Designing a minibinder against acylphosphatase

The binder covers a patch of acylphosphatase formed by two helices rich in acidic side chains, together with neighbouring loops and strands. All structures and binding effects described here are predicted by computation, not measured.

Target sequence: MSDRTRAHVYVTGRVQGVFFRATTRDTAREEGADGWVKNLDDGRVEAVFEGPSAVVEAMVEFCHEGSPQARVEDVEVTEEDPEGIEGFEIRR

Starting binder, 90 residues: DDDEKFKFNYEDMVSFSERLAKRLIKRVKNDPDYARRALRRLMRLIPDKKIRKLYAEQIIKVLKEKYPNAPPEDLNRLIEIVKEVYKEYQ

Predicted starting complex, target first:
């Protein structure tokens, strides 16, 4: 079944220092998404989600929700070809 | 994140509860276990049991007040799950 997709995401708002990365990692691992999440120097959060299309869509929807203390102002999403990432980790 | 402590803010709770309730309603038919997973993630993040109670109560309030047209069985199921997960973290 070739239902693997990849989304590359940039999240703008009050999204650093509010457990956004930790919540993203925990959500991704529980939902079955592979990829990574990291803080950018400009204050945004960048993430990649790879997996079944329904799982990737769920993770993009999660990015609009964010963590309890987050204020998500914008979510930019770009589709990419899957790269075969395994597991989900916070990157530096 | 560098901030390892949960900081309660009333407006954050109201806003998040609205966002989470919307997601719970959207997913209840196609992913019935989603609510349990999402609520457990929330409760694990909140160390103070009084604050966990406030979030549980606010989520239930939003479900009842903002989704009056949702199927009653979906609303009742979601409200029951909120109560069950909250009790797990007492």
């Amino acid at each position: 079944m070739s239902d693997r997709t990849r989304a590359h995401v940039y999240v703008t708002g009050r999204v650093q220092g509010v457990f956004f990365r930790a919540t993203t990692r925990d959500t991704a691992r529980e939902e079955g998404a592979d990829g990574w999440v990291k803080n950018l120097d400009d204050g945004r959060v960048e993430a990649v989600f790879e997996g079944p299309s329904a799982v990737v869509e769920a993770m993009v929807e999660f990015c609009h929700e964010g963590s309890p203390q987050a204020r998500v102002e914008d979510v930019e999403v770009t589709e990419e070809d899957p790269e075969g990432i395994e597991g989900f980790e916070i990157r530096r | 994140d560098d901030d390892e402590k949960f900081k309660f803010n009333y407006e954050d709770m109201v806003s998040f509860s609205e966002r989470l309730a919307k997601r719970l309603i959207k997913r209840v038919k196609n992913d019935p276990d989603y609510a349990r997973r999402a609520l457990r993630r929330l409760m694990r993040l909140i160390p103070d049991k009084k604050i966990r109670k406030l979030y549980a109560e606010q989520i239930i309030k939003v479900l009842k007040e903002k989704y009056p047209n949702a199927p009653p069985e979906d609303l009742n199921r979601l409200i029951e799950i909120v109560k069950e997960v909250y009790k797990e973290y007492q």

Every mutation is in the binder, and target residues are labelled as such. Each mutant is made from the best design so far and compared with it, and its mutations carry forward only if it is superior.

1. Problem: What follows from F16L in helix 1, with R37H and L45M in helix 2? Solution: Computed binding goes down sharply. In the starting design, F16 lies against target E65, S67 and P68, R37 forms a salt bridge with target E31, and L45 touches target F19 and P68. The mutant has no reliable pose, so lost ring surface and lost charge are only possible causes.

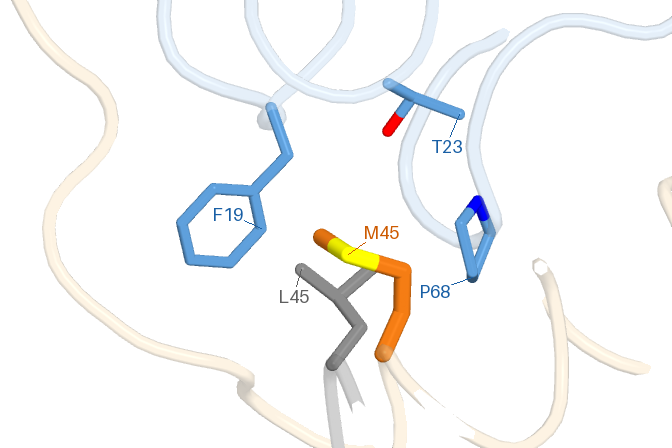
L45M is shown near target F19, T23 and P68, with the old side chain gray, the new one orange and target residues blue. Dashes in these pictures mark polar contacts in a single prediction; some don't hold up in repeat predictions, and the text doesn't count them.

2. Problem: How does D1L, at the N-terminus, fare with S15W and F16M in helix 1? Solution: The mutant is inferior by the score. Position 1 trades a salt bridge with target R21 for packing against target I90, and W15 gains target R71. M16 keeps only target P68, while binder R19 loses its hold on target E65. The new nonpolar contacts apparently do not repay these losses.

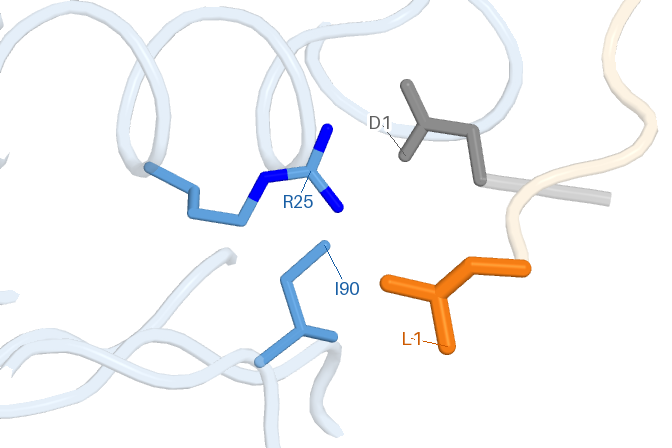
D1L is shown with target R25 and I90, the old binder laid onto the new pose.

3. Problem: What is the effect of R19Q and R27Y in helix 1, plus Y55K in helix 3? Solution: Computed binding falls steeply, and no dependable pose emerges. R19 normally hydrogen-bonds to the backbone of target E65, S67 and A70, which shorter, neutral glutamine may be unable to span. The mutant also removes the charge that pairs R27 with target E61 and the Y55 ring that rests on target P68.

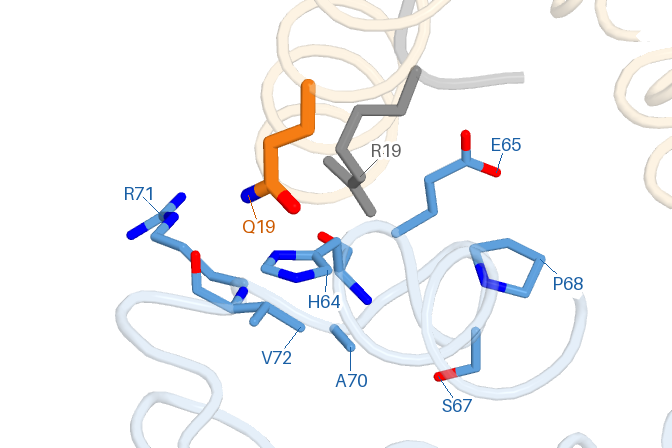
R19Q is shown with target H64, E65, S67, P68 and A70.

4. Problem: Does pairing D1S with D12G, in helix 1, help or hurt? Solution: By the score it is far inferior, with the binder's placement uncertain. The two aspartates form salt bridges with target R21 and R14, respectively. Neither replacement is charged, and glycine may also loosen the helix.

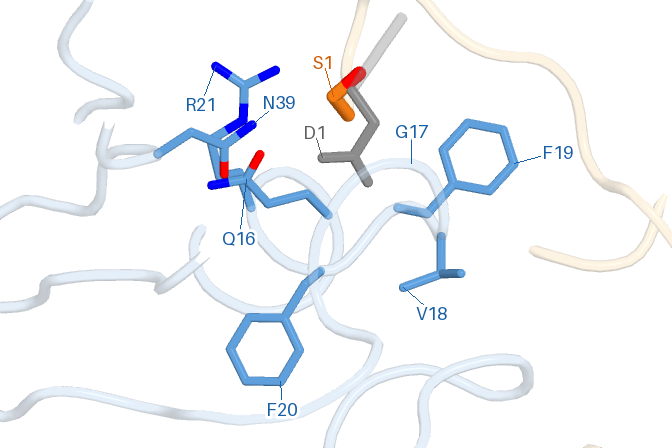
D1S is shown with target G17, V18, F19 and R21.

5. Problem: What happens with D3G in the N-terminal loop, F16L and Y55W? Solution: Computed binding goes down heavily, leaving no trustworthy pose. D3 only grazes target F19, whereas F16 and Y55 both meet target P68. Aromatic rings stack well on proline, so shrinking one and enlarging the other may spoil the fit.

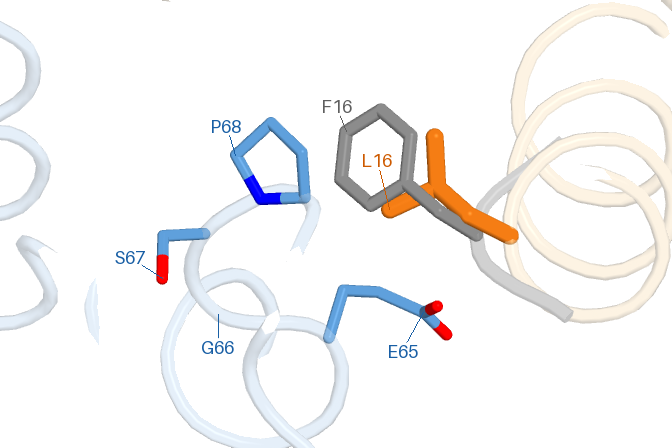
F16L is shown with target E65, G66, S67 and P68.

6. Problem: How do the loop mutations D2E and F6I fare with E11M in helix 1? Solution: The score rates this mutant inferior. Position 6 keeps target Q69 but exchanges target P68 for F19, and binder K7 loses its backbone hydrogen bond to target Q69. Positions 2 and 11 give up only faint contacts. The branched isoleucine may seat the loop less well.

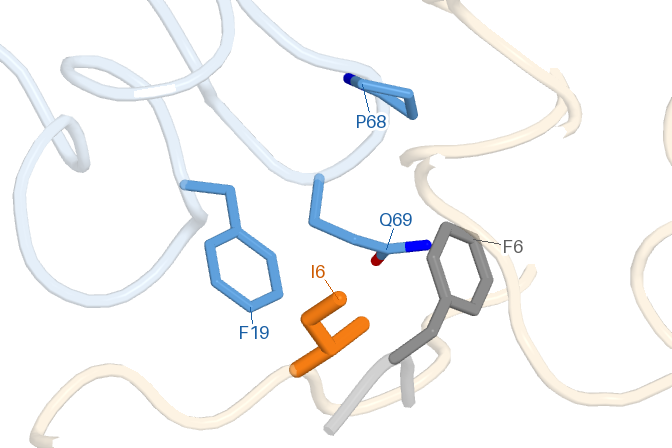
F6I is shown with target F19, P68 and Q69.

7. Problem: What comes of D3I and F6Y in the loop, with R44Q in helix 2? Solution: Computed binding goes down. F6 packs against target P68 and Q69, but Y6 merely brushes the latter. Neutral Q44 loses the salt bridge to target E30, and binder R41 stops packing against target D26 and E30. Position 3 stays marginal, so the other two mutations are likelier causes.

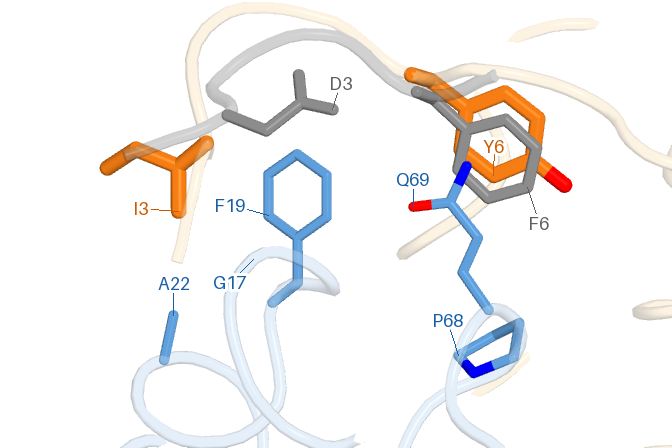
F6Y and D3I are shown with target F19, P68 and Q69.

8. Problem: Where do D1E, F16S and R37E leave the design? Solution: It is much inferior by the score and has no credible pose. D1E keeps the charge that pairs with target R21. Serine, however, offers little surface to target P68, and R37E puts an acid where arginine pairs with target E31, probably turning attraction into repulsion.

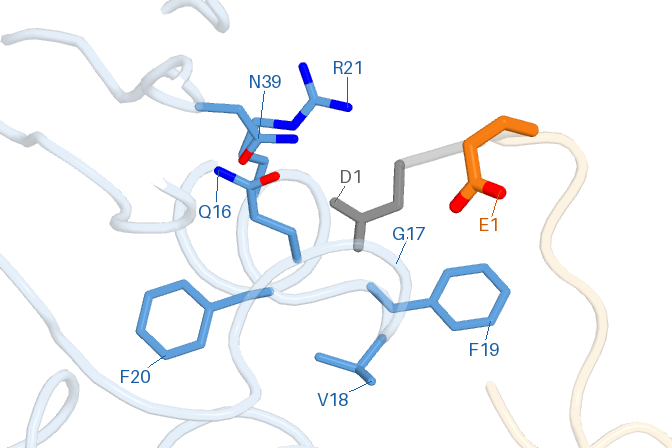
D1E is shown with target F19 and R21, the mutant laid onto the earlier design's pose.

9. Problem: What do D3S, K5R and D12F do together? Solution: They bring computed binding down. F12 packs against target R14, Q69 and R71, but the salt bridge from D12 to target R14 is gone, as is the hydrogen bond from binder K7 to target Q69. Positions 3 and 5 barely engage the target either way. An acid may suit these arginines better than a ring.

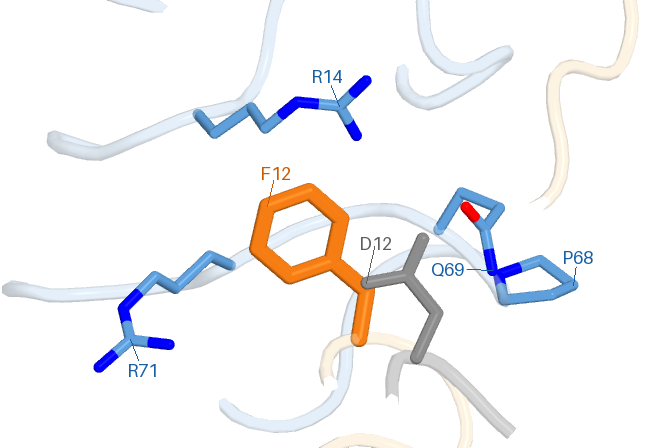
D12F is shown with target R14, P68, Q69 and R71.

10. Problem: How does K7E in the loop fare with R23N in helix 1? Solution: The mutant is superior by the score and becomes the best design so far. Position 7 keeps its backbone hydrogen bond to target Q69. Position 23 exchanges its contacts with target E61, including a salt bridge, for a hydrogen bond to target E65. Binder L20 now packs against that same glutamate, and binder E4 engages target F19. The shorter asparagine may let the helix settle closer, though neither mutation is tested alone.

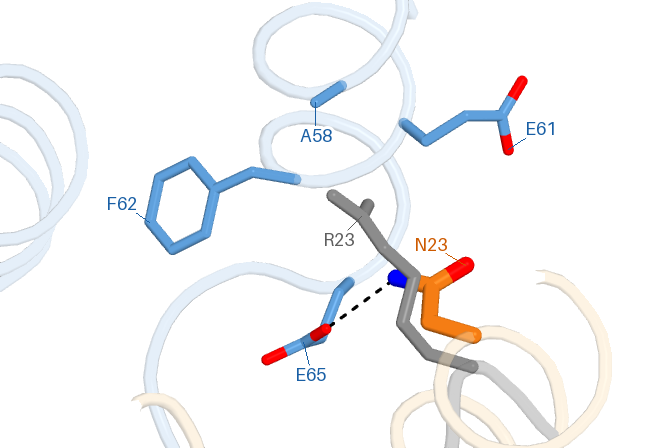
R23N is shown with target A58, E61, F62 and E65.

11. Problem: What results from F16W with R41M in helix 2? Solution: Computed binding drops a long way, and the pose becomes unreliable. R41 hydrogen-bonds to target T27 and forms salt bridges with target E30 and E31, a network methionine cannot reproduce. Tryptophan may also fit poorly where F16 meets target S67 and P68.

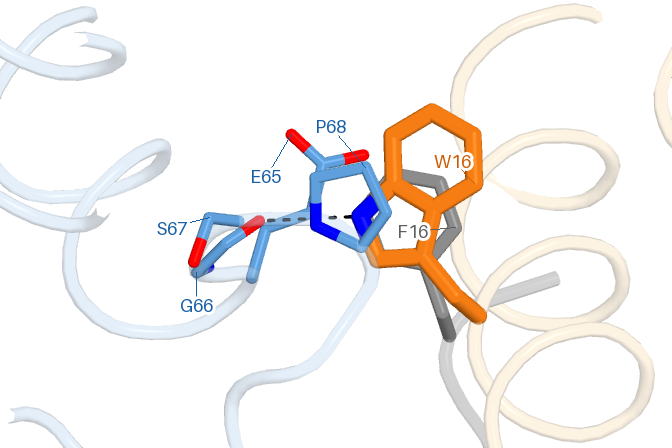
F16W is shown with target E65, G66, S67 and P68.

12. Problem: What is the outcome of K5R, F6Y and R44Q? Solution: The score finds the combination greatly inferior. K5 now makes a backbone hydrogen bond to target Q69, which R5 loses. Y6 loses target P68, and Q44 loses target E30. Both losses echo mutant 7, suggesting that F6Y, R44Q or both are unfavorable.

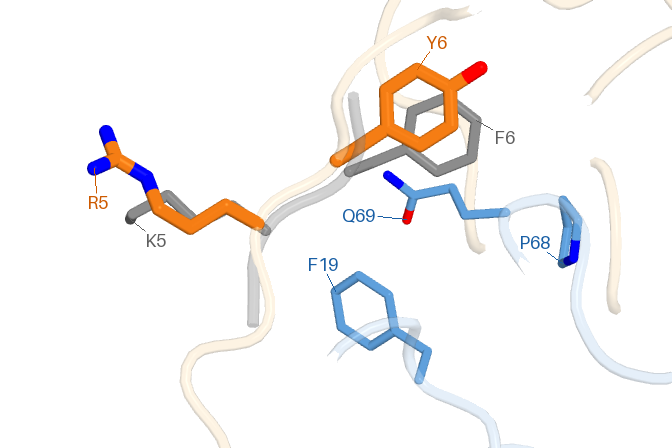
F6Y and K5R are shown with target F19, P68 and Q69.

13. Problem: How does the design respond to E7M and Y55I? Solution: Its computed binding goes down. M7 retains the backbone hydrogen bond to target Q69, but I55 fails to reach target P68 as the longer tyrosine does. Binder E4 also loses its hydrogen bond to the backbone of target F19. New packing by binder F6 and F8 seems not to compensate.

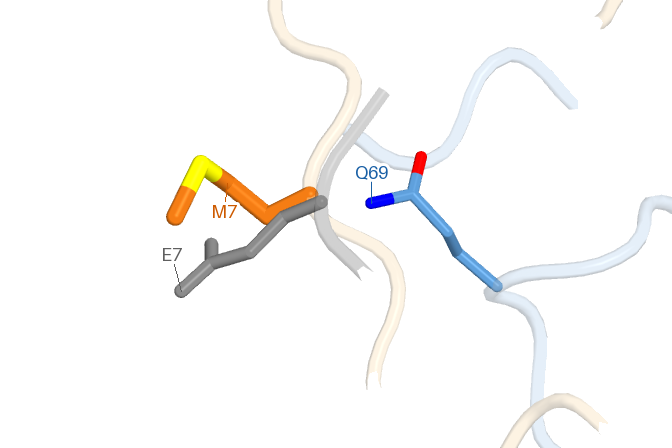
E7M is shown with target Q69.

14. Problem: What happens when E7R and F16L join L42I in helix 2? Solution: The mutant is far inferior by the score, with no convincing pose. Position 7 bonds to target Q69 through its backbone, which says little about the charge reversal. F16 and L42 both touch target P68, so reshaping them together may disturb the packing around it.

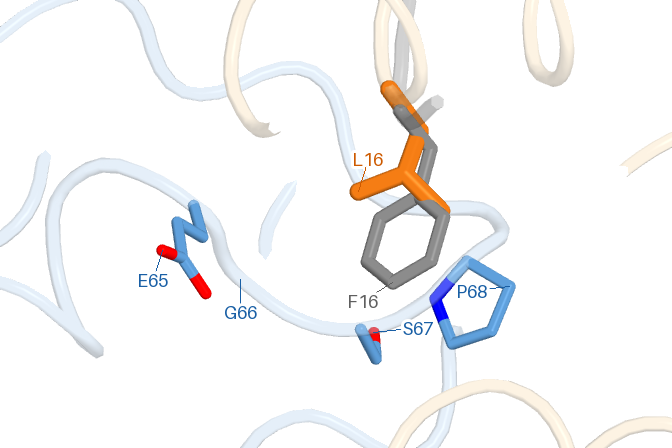
F16L is shown with target E65, G66, S67 and P68.

15. Problem: What follows from D3E and K5T in the loop, with A21V in helix 1? Solution: Computed binding goes up, making this the best design so far. T5 preserves the backbone hydrogen bond to target Q69, and positions 3 and 21 have no lasting target contact before or after. The contacts do not explain the gain.

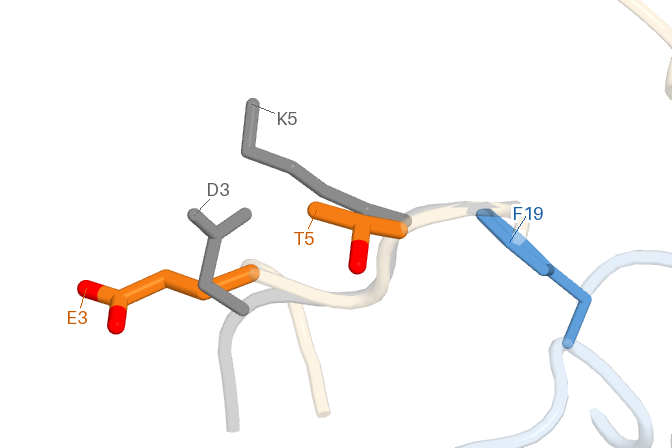
K5T and D3E are shown with target F19.

16. Problem: How do E11D, R41N and L42F compare with the best design so far? Solution: By the score they are inferior by a wide margin. Short, neutral N41 only skims target D26, T27 and E30, losing arginine's hydrogen bond and both salt bridges. Binder R44 also loses target E30. Since F42 still meets target P68 and position 11 still grazes target R71, the broken charge network is the likeliest cause.

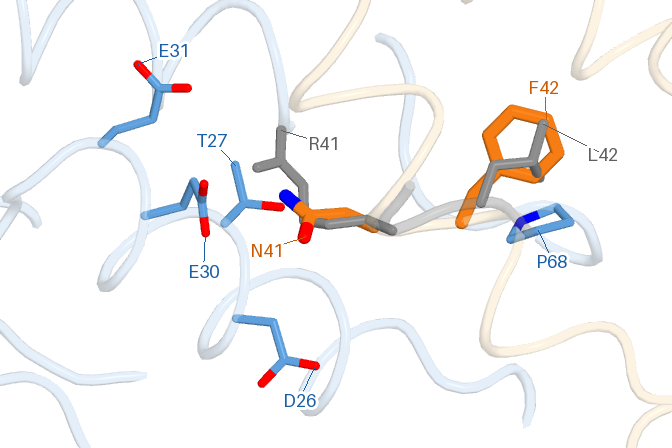
R41N and L42F are shown with target D26, T27, E30, E31 and P68.

17. Problem: What is the effect of D12E, R19Y and L42I? Solution: Computed binding goes down drastically, and the pose is unresolved. D12 pairs with target R14 and R71, and glutamate keeps that charge at greater length. Tyrosine is unlikely to reproduce the hydrogen bonds from R19 to the backbone of target E65 and A70, while isoleucine changes the shape facing target P68. Any of the three could contribute.

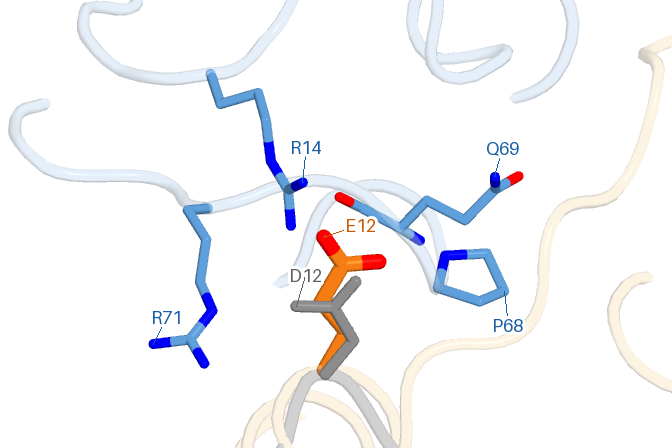
D12E is shown with target R14, Q69 and R71, the mutant laid onto the earlier design's pose.

18. Problem: What do L42Q and L45Y in helix 2 achieve with L75R in helix 4? Solution: This mutant is superior by the score and becomes the best design so far. Q42 keeps leucine's packing against target P68 while adding hydrogen bonds to target E65 and the backbone of target G66. Y45 gives up target P68, keeps F19, reaches A22 and D26, and hydrogen-bonds to D26. Position 75 stays out of contact. Elsewhere, binder E11 gains a salt bridge with target R71, and binder D31 no longer sits close to the like-charged target E31. Side chains that both pack and hydrogen-bond plausibly suit this partly polar surface.

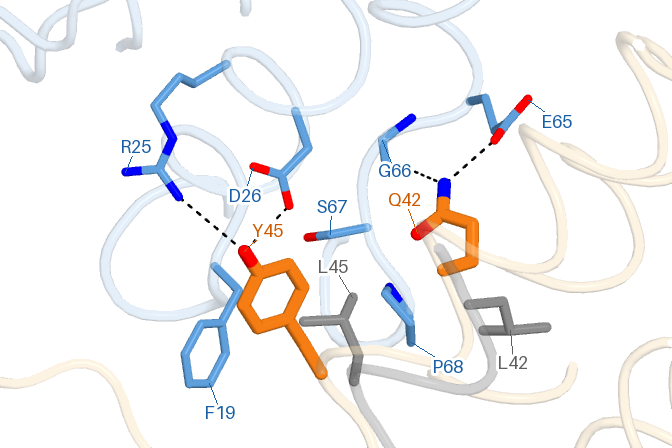
L45Y and L42Q are shown with target F19, D26, E65, G66 and P68.

19. Problem: How do F16T, R41K and Y45L fare? Solution: Computed binding goes down steeply, with no reliable pose. Threonine removes the ring lying against target S67 and P68, and leucine removes the hydroxyl that bonds to target D26. Lysine keeps a positive charge but may not engage target T27, E30 and E31 at once, as arginine's broad tip does.

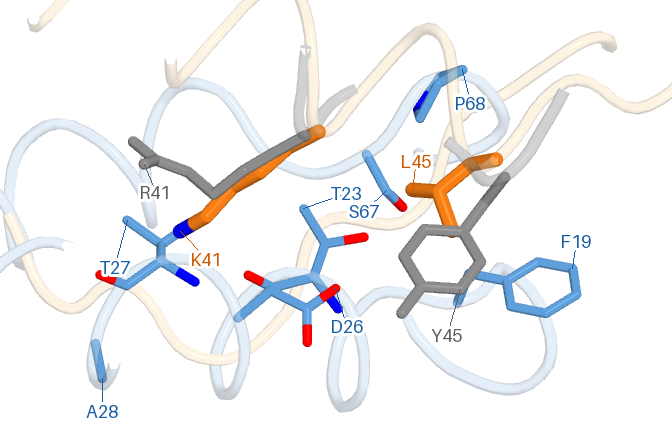
R41K and Y45L are shown with target F19, D26, T27 and P68, the mutant laid onto the earlier design's pose.

The best design overall is mutant 18, which carries D3E, K5T, K7E, A21V, R23N, L42Q, L45Y and L75R. It is far superior to the start by the score, and its interface is predicted with confidence.

Final binder: DDEETFEFNYEDMVSFSERLVKNLIKRVKNDPDYARRALRRQMRYIPDKKIRKLYAEQIIKVLKEKYPNAPPEDRNRLIEIVKEVYKEYQ

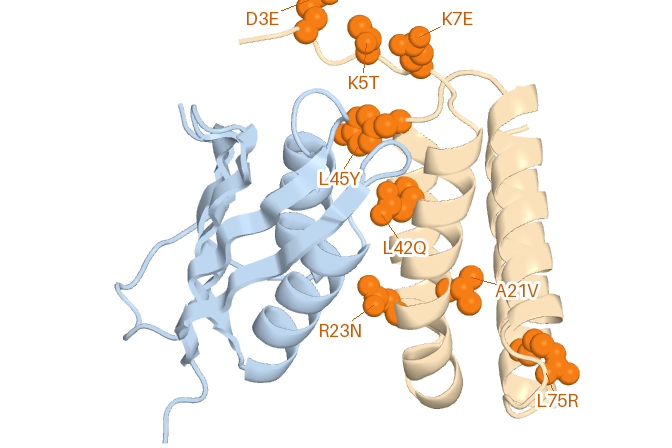
The final complex is shown with the target pale blue, the binder pale orange and the side chains that differ from the start as orange spheres.

What does this target want from a binder? Because mutations always come in groups, the preferences at single positions are inferences. Around target P68 and Q69, the predictions favor phenylalanine at binder positions 6 and 16, tyrosine at 55, and backbone hydrogen bonds from positions 5 and 7. They favor arginine at 19 to grip the target backbone at H64, E65 and A70.

Along the acidic helices, the predictions favor arginine at binder positions 27, 37, 41 and 44, facing target E61, E31, E30 and D26. Neutral hydrogen-bonding groups also fit, with binder N23 and Q42 meeting target E65 and binder Y45 meeting target D26. Acids at binder positions 1, 4, 11 and 12 complement target R21, R71 and R14.

The changes to avoid are replacing binder F16, R19 or R41, placing an acid opposite the target's acids, and trading salt bridges for nonpolar bulk, since each appears only in mutants whose computed binding goes down.